The surface this minibinder covers on 6-carboxy-5,6,7,8-tetrahydropterin synthase from Acidobacteriota centres on a β-strand near the end of the target chain, and takes in a neighbouring strand, a helix and the tail. Every structure here is modelled, and each effect on binding is a computational judgement of the predicted interface, not a measurement.

Target sequence: MAITLSLRRPFVADHFHDLPGFQEDRHGHNWEVEAAVELASEAGEPAFAQALDTWVEAVDYRLLNDLPALAGRNPTAELLAEQAFLHLKDAALEPRWVRIREKANYWALCHAEMTP

Starting binder: RYIFIALRPDGDDVRVRARFVYDDGSTIRATARFPARSDDNELTIRHYEPLGPNTHNLYVTFAGVDFVFRREGDTLTVEPLN

Modelled complex:
Amino acid sequence: MAITLSLRRPFVADHFHDLPGFQEDRHGHNWEVEAAVELASEAGEPAFAQALDTWVEAVDYRLLNDLPALAGRNPTAELLAEQAFLHLKDAALEPRWVRIREKANYWALCHAEMTP
Amino acid sequence: RYIFIALRPDGDDVRVRARFVYDDGSTIRATARFPARSDDNELTIRHYEPLGPNTHNLYVTFAGVDFVFRREGDTLTVEPLN
Repeated sequence: MAITLSLRRPFVADHFHDLPGFQEDRHGHNWEVEAAVELASEAGEPAFAQALDTWVEAVDYRLLNDLPALAGRNPTAELLAEQAFLHLKDAALEPRWVRIREKANYWALCHAEMTP
Repeated sequence: RYIFIALRPDGDDVRVRARFVYDDGSTIRATARFPARSDDNELTIRHYEPLGPNTHNLYVTFAGVDFVFRREGDTLTVEPLN
């Protein structure tokens, strides 16, 4: 019987936005990522935790605009949620969703669509 | 394939943006704006209904509003339920 397990991690990162009509100078937030994956059993938790921690280490204490995976794209909570979701899929996990809180009241969610 | 949503306050309202992303990377979008009904700032995933290959509902609560995000064929919509 499959289970769904979620893990939550804080991280700190700076970003800036330089788009027509949307420009913000470099600033930082205390972000939070939470991911939920489907696992065959609890035995899969260490691999899930390691995959999530690998993603977190790639963003923690960074200027997001400088990251190779994000270069040339506006580093929004939306982009981060999508990138974390795809990272988990690339690690051969089955993510159900990832949500990112950029700051109070600012959320992005990436949710899998499962075909019945 | 996945649905992506962003929720944030805008004055007394909640601004909503959604995208559904196909396997080929193409997207369909929905945006909306609704009055907030509470100062609760938690995004809660309440329920997900994969009703068929082309009919999926995602239920989310934010700012006291119970949203449903519906993907039905090539149509993506967002509506409050309360």

The binder's first strand pairs with the backbone of target Trp107, Leu109 and His111, while binder Tyr2 and Arg19 reach Glu82 on the target helix. Each step modifies the parent, meaning the best design so far.

## Step 1: Positions 8 and 52

Binder Arg8, in the first strand, rests on target Tyr106, and binder Gly52, in the fourth, grazes target Pro116. What does p.Arg8Val/p.Gly52Trp do?

Result: The pair is disfavored by the calculation and dropped. Both new residues keep the old contacts, which leaves the loss unexplained, and neither swap can be singled out.

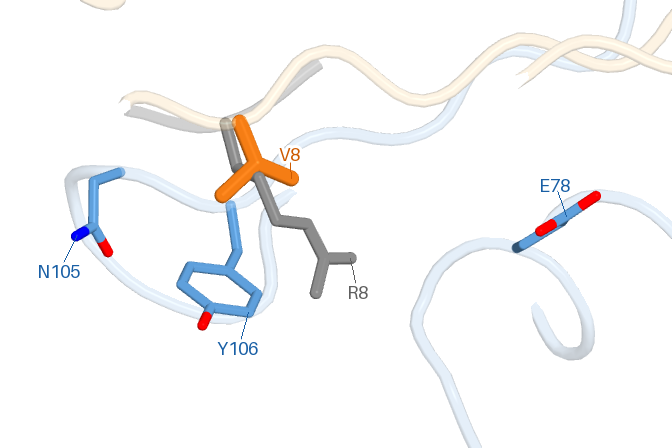
The p.Arg8Val swap, with the old side chain gray, the new one orange, and target Glu78, Asn105 and Tyr106 blue. In every panel, a dashed line is a polar contact in that particular model; only those that persist from model to model count as bonds in the text.

## Step 2: Positions 1 and 41

The binder's terminal Arg1 makes a backbone hydrogen bond with target Glu113, and its loop residue Asn41 touches target Asn105 and bonds to Trp107. How does p.Arg1Gly/p.Asn41Leu fare?

Result: Predicted binding is about the same, so the parent stays. Both bonds survive, probably because they use the binder's backbone.

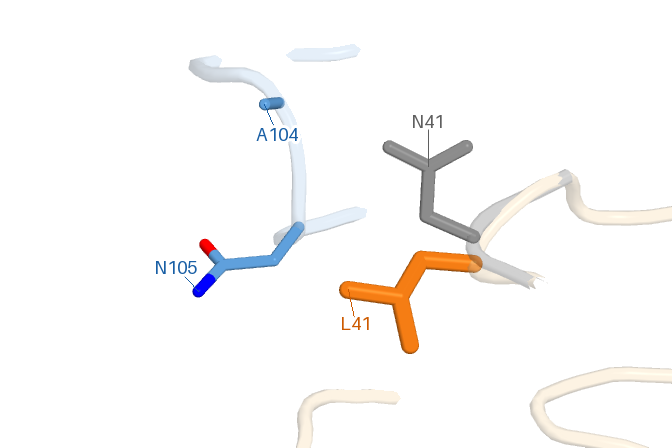
The p.Asn41Leu swap beside target Ala104 and Asn105.

## Step 3: Position 9

Binder Pro9, in the first strand, lies against target Asn105 and Tyr106. What follows from p.Pro9Arg?

Result: A predicted gain makes this the parent. Arg9 forms a backbone-to-backbone hydrogen bond with target Asn105, and binder Arg17 bonds to target Tyr106. Proline lacks a backbone NH, so replacing it plausibly extends the strand pairing.

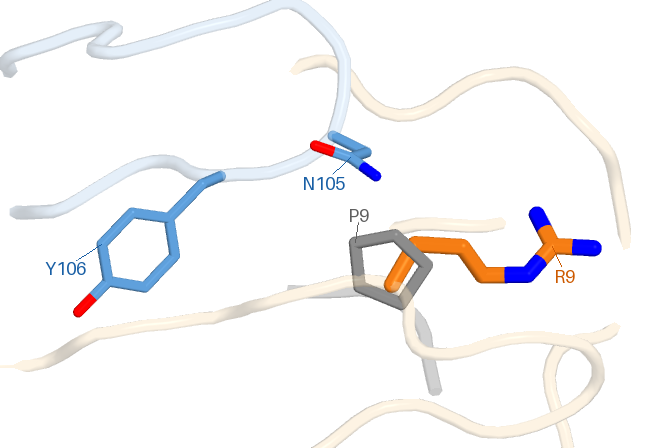
The p.Pro9Arg swap with target Asn105 and Tyr106.

## Step 4: Positions 20 and 41

Binder Phe20, in the second strand, contacts target Glu113, while binder Asn41 still meets target Asn105 and Trp107. What about p.Phe20Tyr/p.Asn41Pro?

Result: The pair is predicted to strengthen binding and is carried forward. The Tyr20 hydroxyl bonds to target Glu113, and Pro41 leaves target Asn105 but keeps the Trp107 bond. The added hydrogen bond, a stiffer loop or both could be responsible.

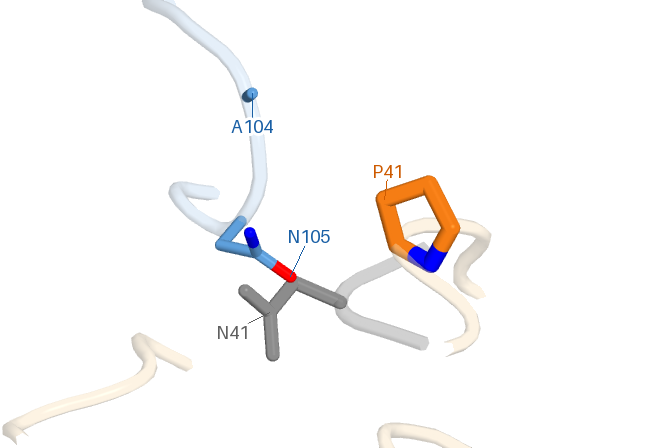
The p.Asn41Pro swap near target Ala104 and Asn105.

## Step 5: Position 41

Binder Pro41 bonds through its backbone to target Trp107. What happens when p.Pro41Asn restores the original residue, with binder Tyr20 retained?

Result: This is a poorer predicted binder, so proline stays. Asn41 regains target Asn105, so the contacts offer little explanation. Proline contributes in this parent, perhaps by shaping the loop.

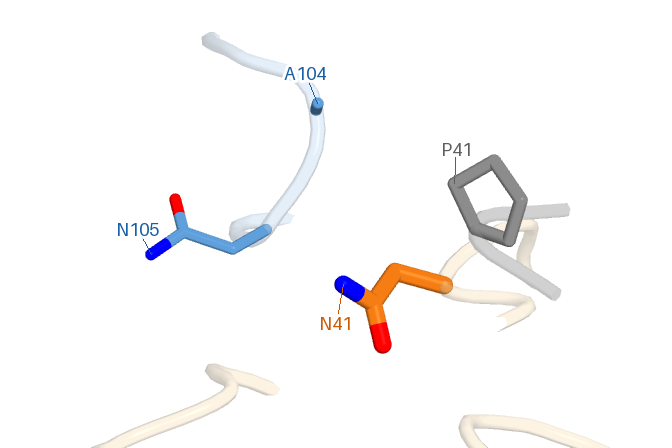
The p.Pro41Asn swap beside target Ala104 and Asn105.

## Step 6: Position 8

Binder Arg8 now both touches and hydrogen-bonds to target Tyr106. Does reversing its charge with p.Arg8Asp matter?

Result: The calculation sees little difference, and the parent stands. Asp8 touches target Tyr106 without the bond, and binder Glu42 loses its salt bridge to target Arg99. Neither interaction appears essential.

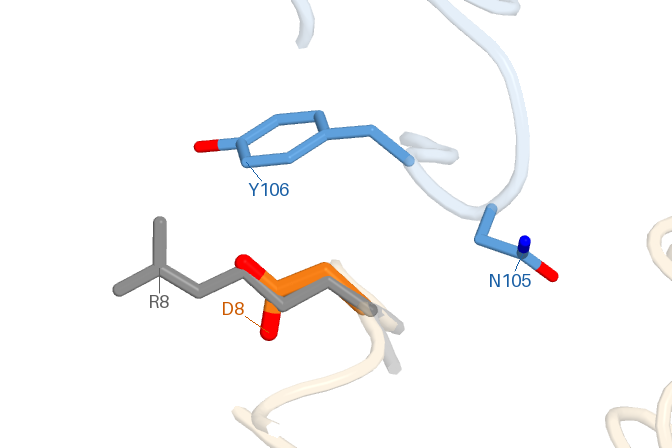
The p.Arg8Asp swap with target Asn105 and Tyr106.

## Step 7: Position 48

Binder Tyr48, in the fourth strand, lies against target His111 and Met114 and bonds to the latter's backbone. How does p.Tyr48Asn compare?

Result: It is predicted to weaken binding and is discarded. Asn48 retains only target His111, and binder Pro50 loses target Thr115. Asparagine is probably too short to hold the target's tail.

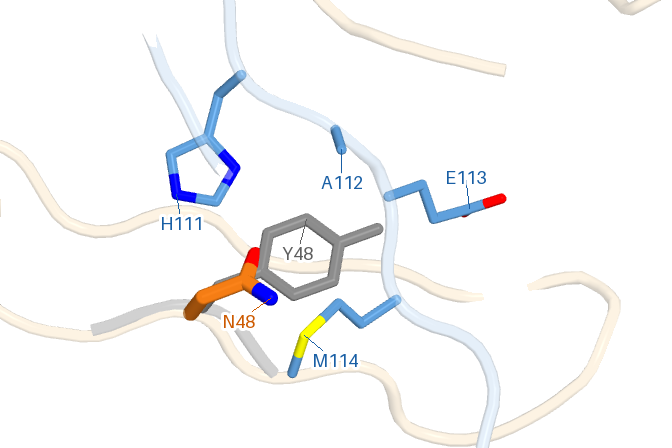
The p.Tyr48Asn swap among target His111, Ala112, Glu113 and Met114.

## Step 8: Position 42

Glu42, in a binder loop, forms a salt bridge with target Arg99 and touches target Trp107. What does p.Glu42Phe bring?

Result: A predicted loss, so glutamate remains. Phe42 keeps the tryptophan contact but cannot form the bridge. Since that bridge vanishes harmlessly in step 6, a poorly accommodated ring may be the greater problem.

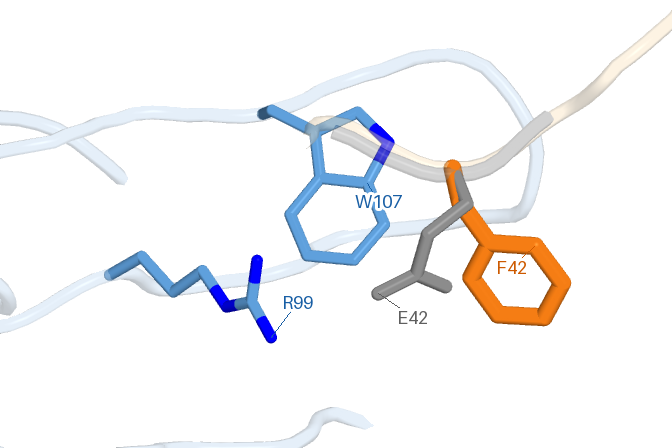
The p.Glu42Phe swap near target Arg99 and Trp107.

## Step 9: Position 45

Binder Ile45, in the fourth strand, sits on a hydrophobic patch formed by target Trp97 and Leu109. What is the effect of p.Ile45Val?

Result: The prediction hardly moves, and isoleucine stays. Valine reaches both partners, suggesting that the extra carbon adds little.

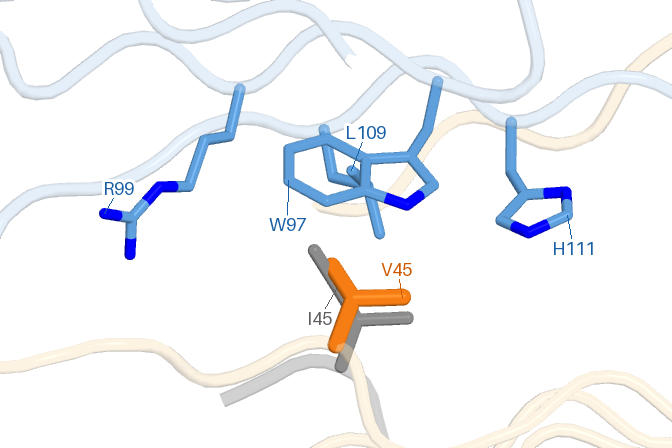
The p.Ile45Val swap with target Trp97, Arg99, Leu109 and His111.

## Step 10: Position 4

From the first strand, binder Phe4 contacts target Cys110 and the target helix at Glu82. How does p.Phe4Val fare?

Result: It is favored by the calculation and becomes the parent. Val4 keeps both contacts and adds target Glu78. Binder Arg17 regains its bond to target Tyr106, and binder Arg1 forms a salt bridge with target Glu113. A compact, strand-favoring side chain may fit better beside the helix.

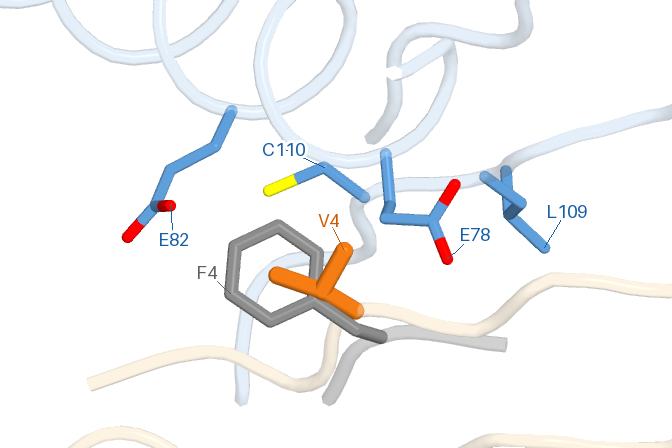
The p.Phe4Val swap among target Glu78, Glu82, Leu109 and Cys110.

## Step 11: Position 4 again

Binder Val4 now meets target Glu78, Glu82 and Cys110. What does p.Val4Tyr do there?

Result: The swap is predicted to diminish binding, so valine is kept. Tyr4 touches the same residues, but binder Arg17 and Arg19 lose their links to target Tyr106 and Glu82, respectively. Both aromatics trail valine, which suggests crowding.

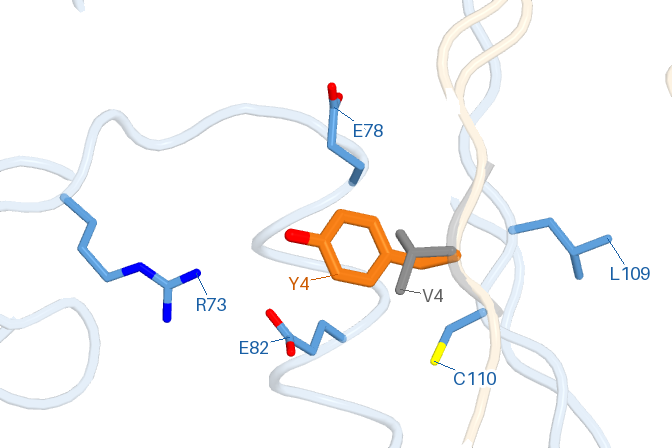
The p.Val4Tyr swap with target Arg73, Glu78, Glu82, Leu109 and Cys110.

## Step 12: Position 45 again

Binder Ile45 still covers target Trp97 and Leu109. How does p.Ile45Val behave in the current parent?

Result: Again there is no clear predicted change, and the swap is not adopted. Both contacts persist, so either branched side chain seems adequate.

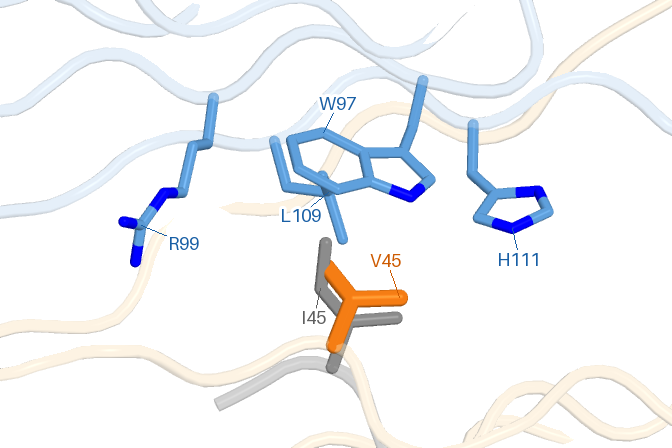
The p.Ile45Val swap beside target Trp97, Arg99, Leu109 and His111.

## Step 13: Position 43

The binder's loop residue Leu43 leans on target Trp107 and bonds through its backbone to target Arg99. What comes of p.Leu43Ala?

Result: Predicted binding holds level, leaving the parent in place. Ala43 preserves both interactions, and binder Val60 now touches target Leu109. Leucine's bulk appears dispensable.

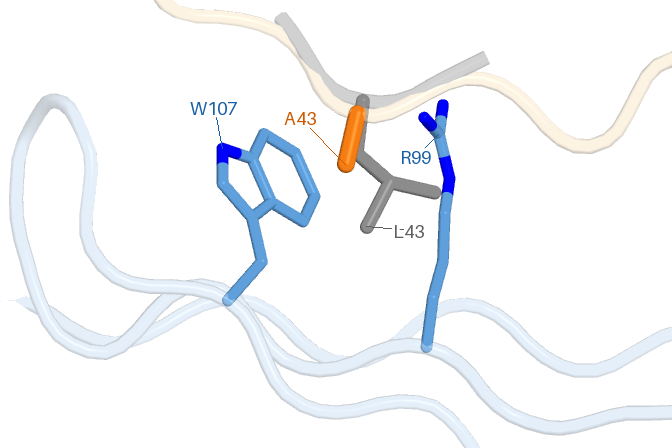
The p.Leu43Ala swap near target Arg99 and Trp107.

## Step 14: Position 71

Binder Arg71, in the sixth strand, makes a salt bridge with target Glu113. What happens with p.Arg71Lys, which keeps the charge?

Result: The two are comparable predicted binders, and arginine stays. Lys71 has no lasting target contact, but binder Arg1 also pairs with target Glu113 and may make this bridge redundant.

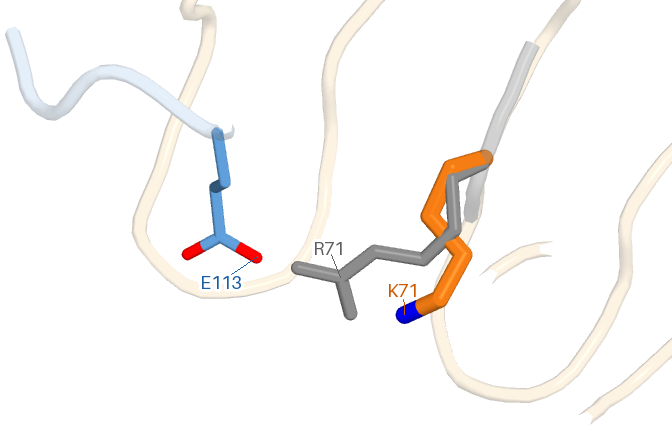
The p.Arg71Lys swap with target Glu113.

## Step 15: Position 50

Binder Pro50, in the fourth strand, meets the target's tail at Thr115 and Pro116. How does p.Pro50Phe compare?

Result: The calculation has no real preference, so proline is retained. Phe50 touches the same pair, while hydrogen bonds are gained and lost elsewhere. The tail's tip may offer a ring little extra surface.

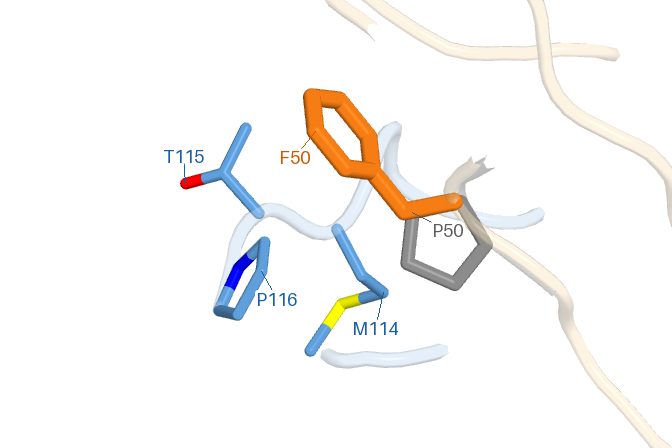
The p.Pro50Phe swap beside target Met114, Thr115 and Pro116.

## Step 16: Position 41 again

Binder Pro41 retains its backbone bond to target Trp107. What does p.Pro41Asn do now that the binder carries Val4?

Result: This time it is predicted to be roughly neutral, and the parent stays. Asn41 keeps the bond and touches target Asn105, while binder Leu43 gains target Ala108 and Leu109. That packing may compensate, making proline's advantage dependent on context.

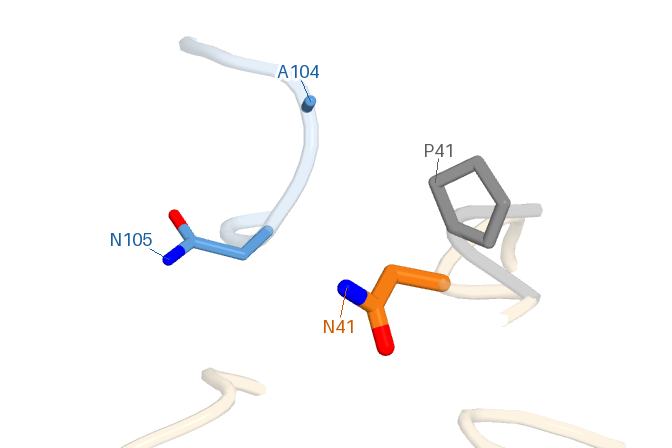
The p.Pro41Asn swap near target Ala104 and Asn105.

## Step 17: Positions 41 and 71

Binder Pro41 bonds to target Trp107, and binder Arg71 pairs with target Glu113. What follows from p.Pro41Gly/p.Arg71Leu?

Result: Predicted binding is little altered, and neither swap is kept. Gly41 maintains the backbone bond, while Leu71 loses steady contact with the target. Unless their effects cancel, this parent needs neither the proline nor that bridge.

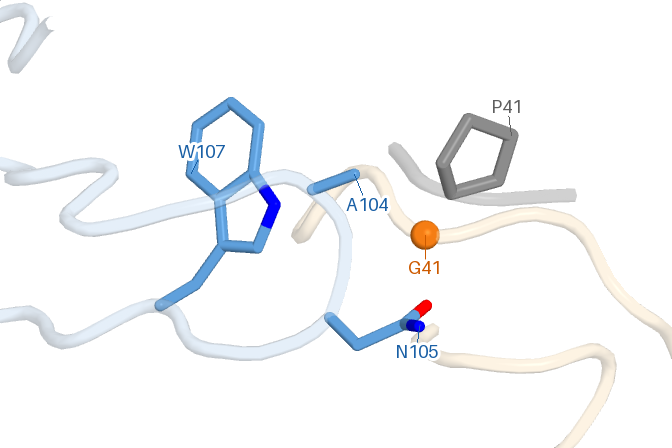
The p.Pro41Gly swap with target Ala104, Asn105 and Trp107.

## Step 18: Position 42 again

In this parent, binder Glu42 touches target Trp107 without bridging to target Arg99. How does p.Glu42Ala fare?

Result: There is no appreciable predicted gain or loss, so the parent remains. Ala42 only brushes the tryptophan. Together with step 8, this suggests that the site tolerates trimming better than added bulk.

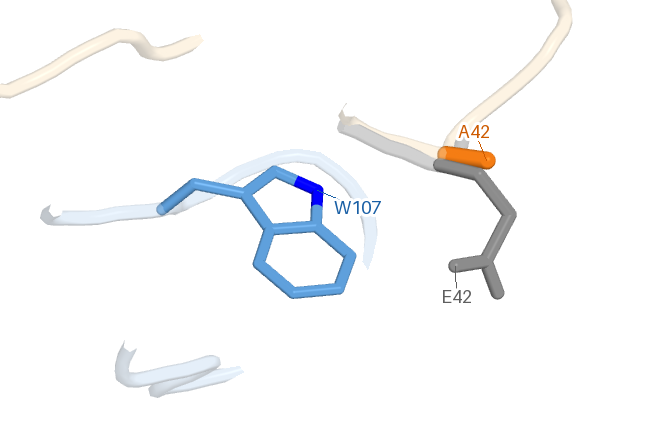
The p.Glu42Ala swap beside target Trp107.

## What the predictions favor

The best design comes from step 10. It carries p.Phe4Val/p.Pro9Arg/p.Phe20Tyr/p.Asn41Pro and is a far better predicted binder than the start, with a confidently modelled interface.

Final binder: RYIVIALRRDGDDVRVRARYVYDDGSTIRATARFPARSDDPELTIRHYEPLGPNTHNLYVTFAGVDFVFRREGDTLTVEPLN

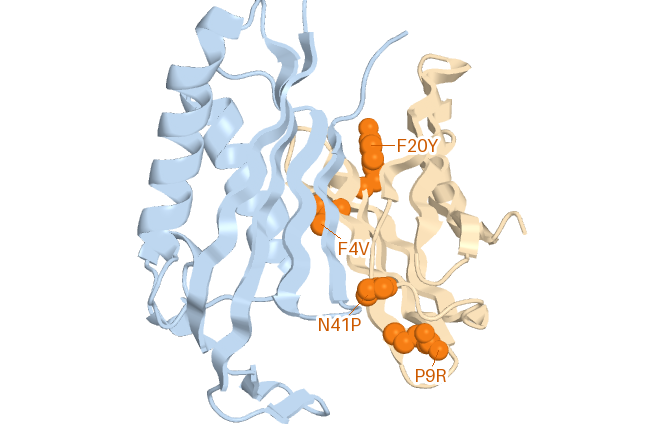
The final complex, with the target pale blue, the binder pale orange, and side chains that differ from the start as orange spheres.

The predictions favor a binder strand whose positions 1, 3, 5, 7 and 9 pair with the target backbone from Glu113 to Asn105, with arginine preferred over proline at 9. Facing the target helix, they favor compact valine at binder position 4, with binder Tyr2, Arg17 and Arg19 engaging target Glu78 or Glu82.

Along the target's tail, the calculation prefers the reach and hydrogen bonding of binder Tyr48. Binder Tyr20 adds a bond to target Glu113, although its benefit is never isolated. Either isoleucine or valine at binder position 45 covers target Trp97 and Leu109. The binder loop at 41 to 43 seems to work mainly through its backbone, with proline at 41 helping in one setting. Binder positions 43, 50 and 71 tolerate the swaps tried.

The predictions argue against aromatic rings at binder position 4, proline at 9, phenylalanine at 42, a short side chain such as asparagine at 48, and Val8 combined with Trp52.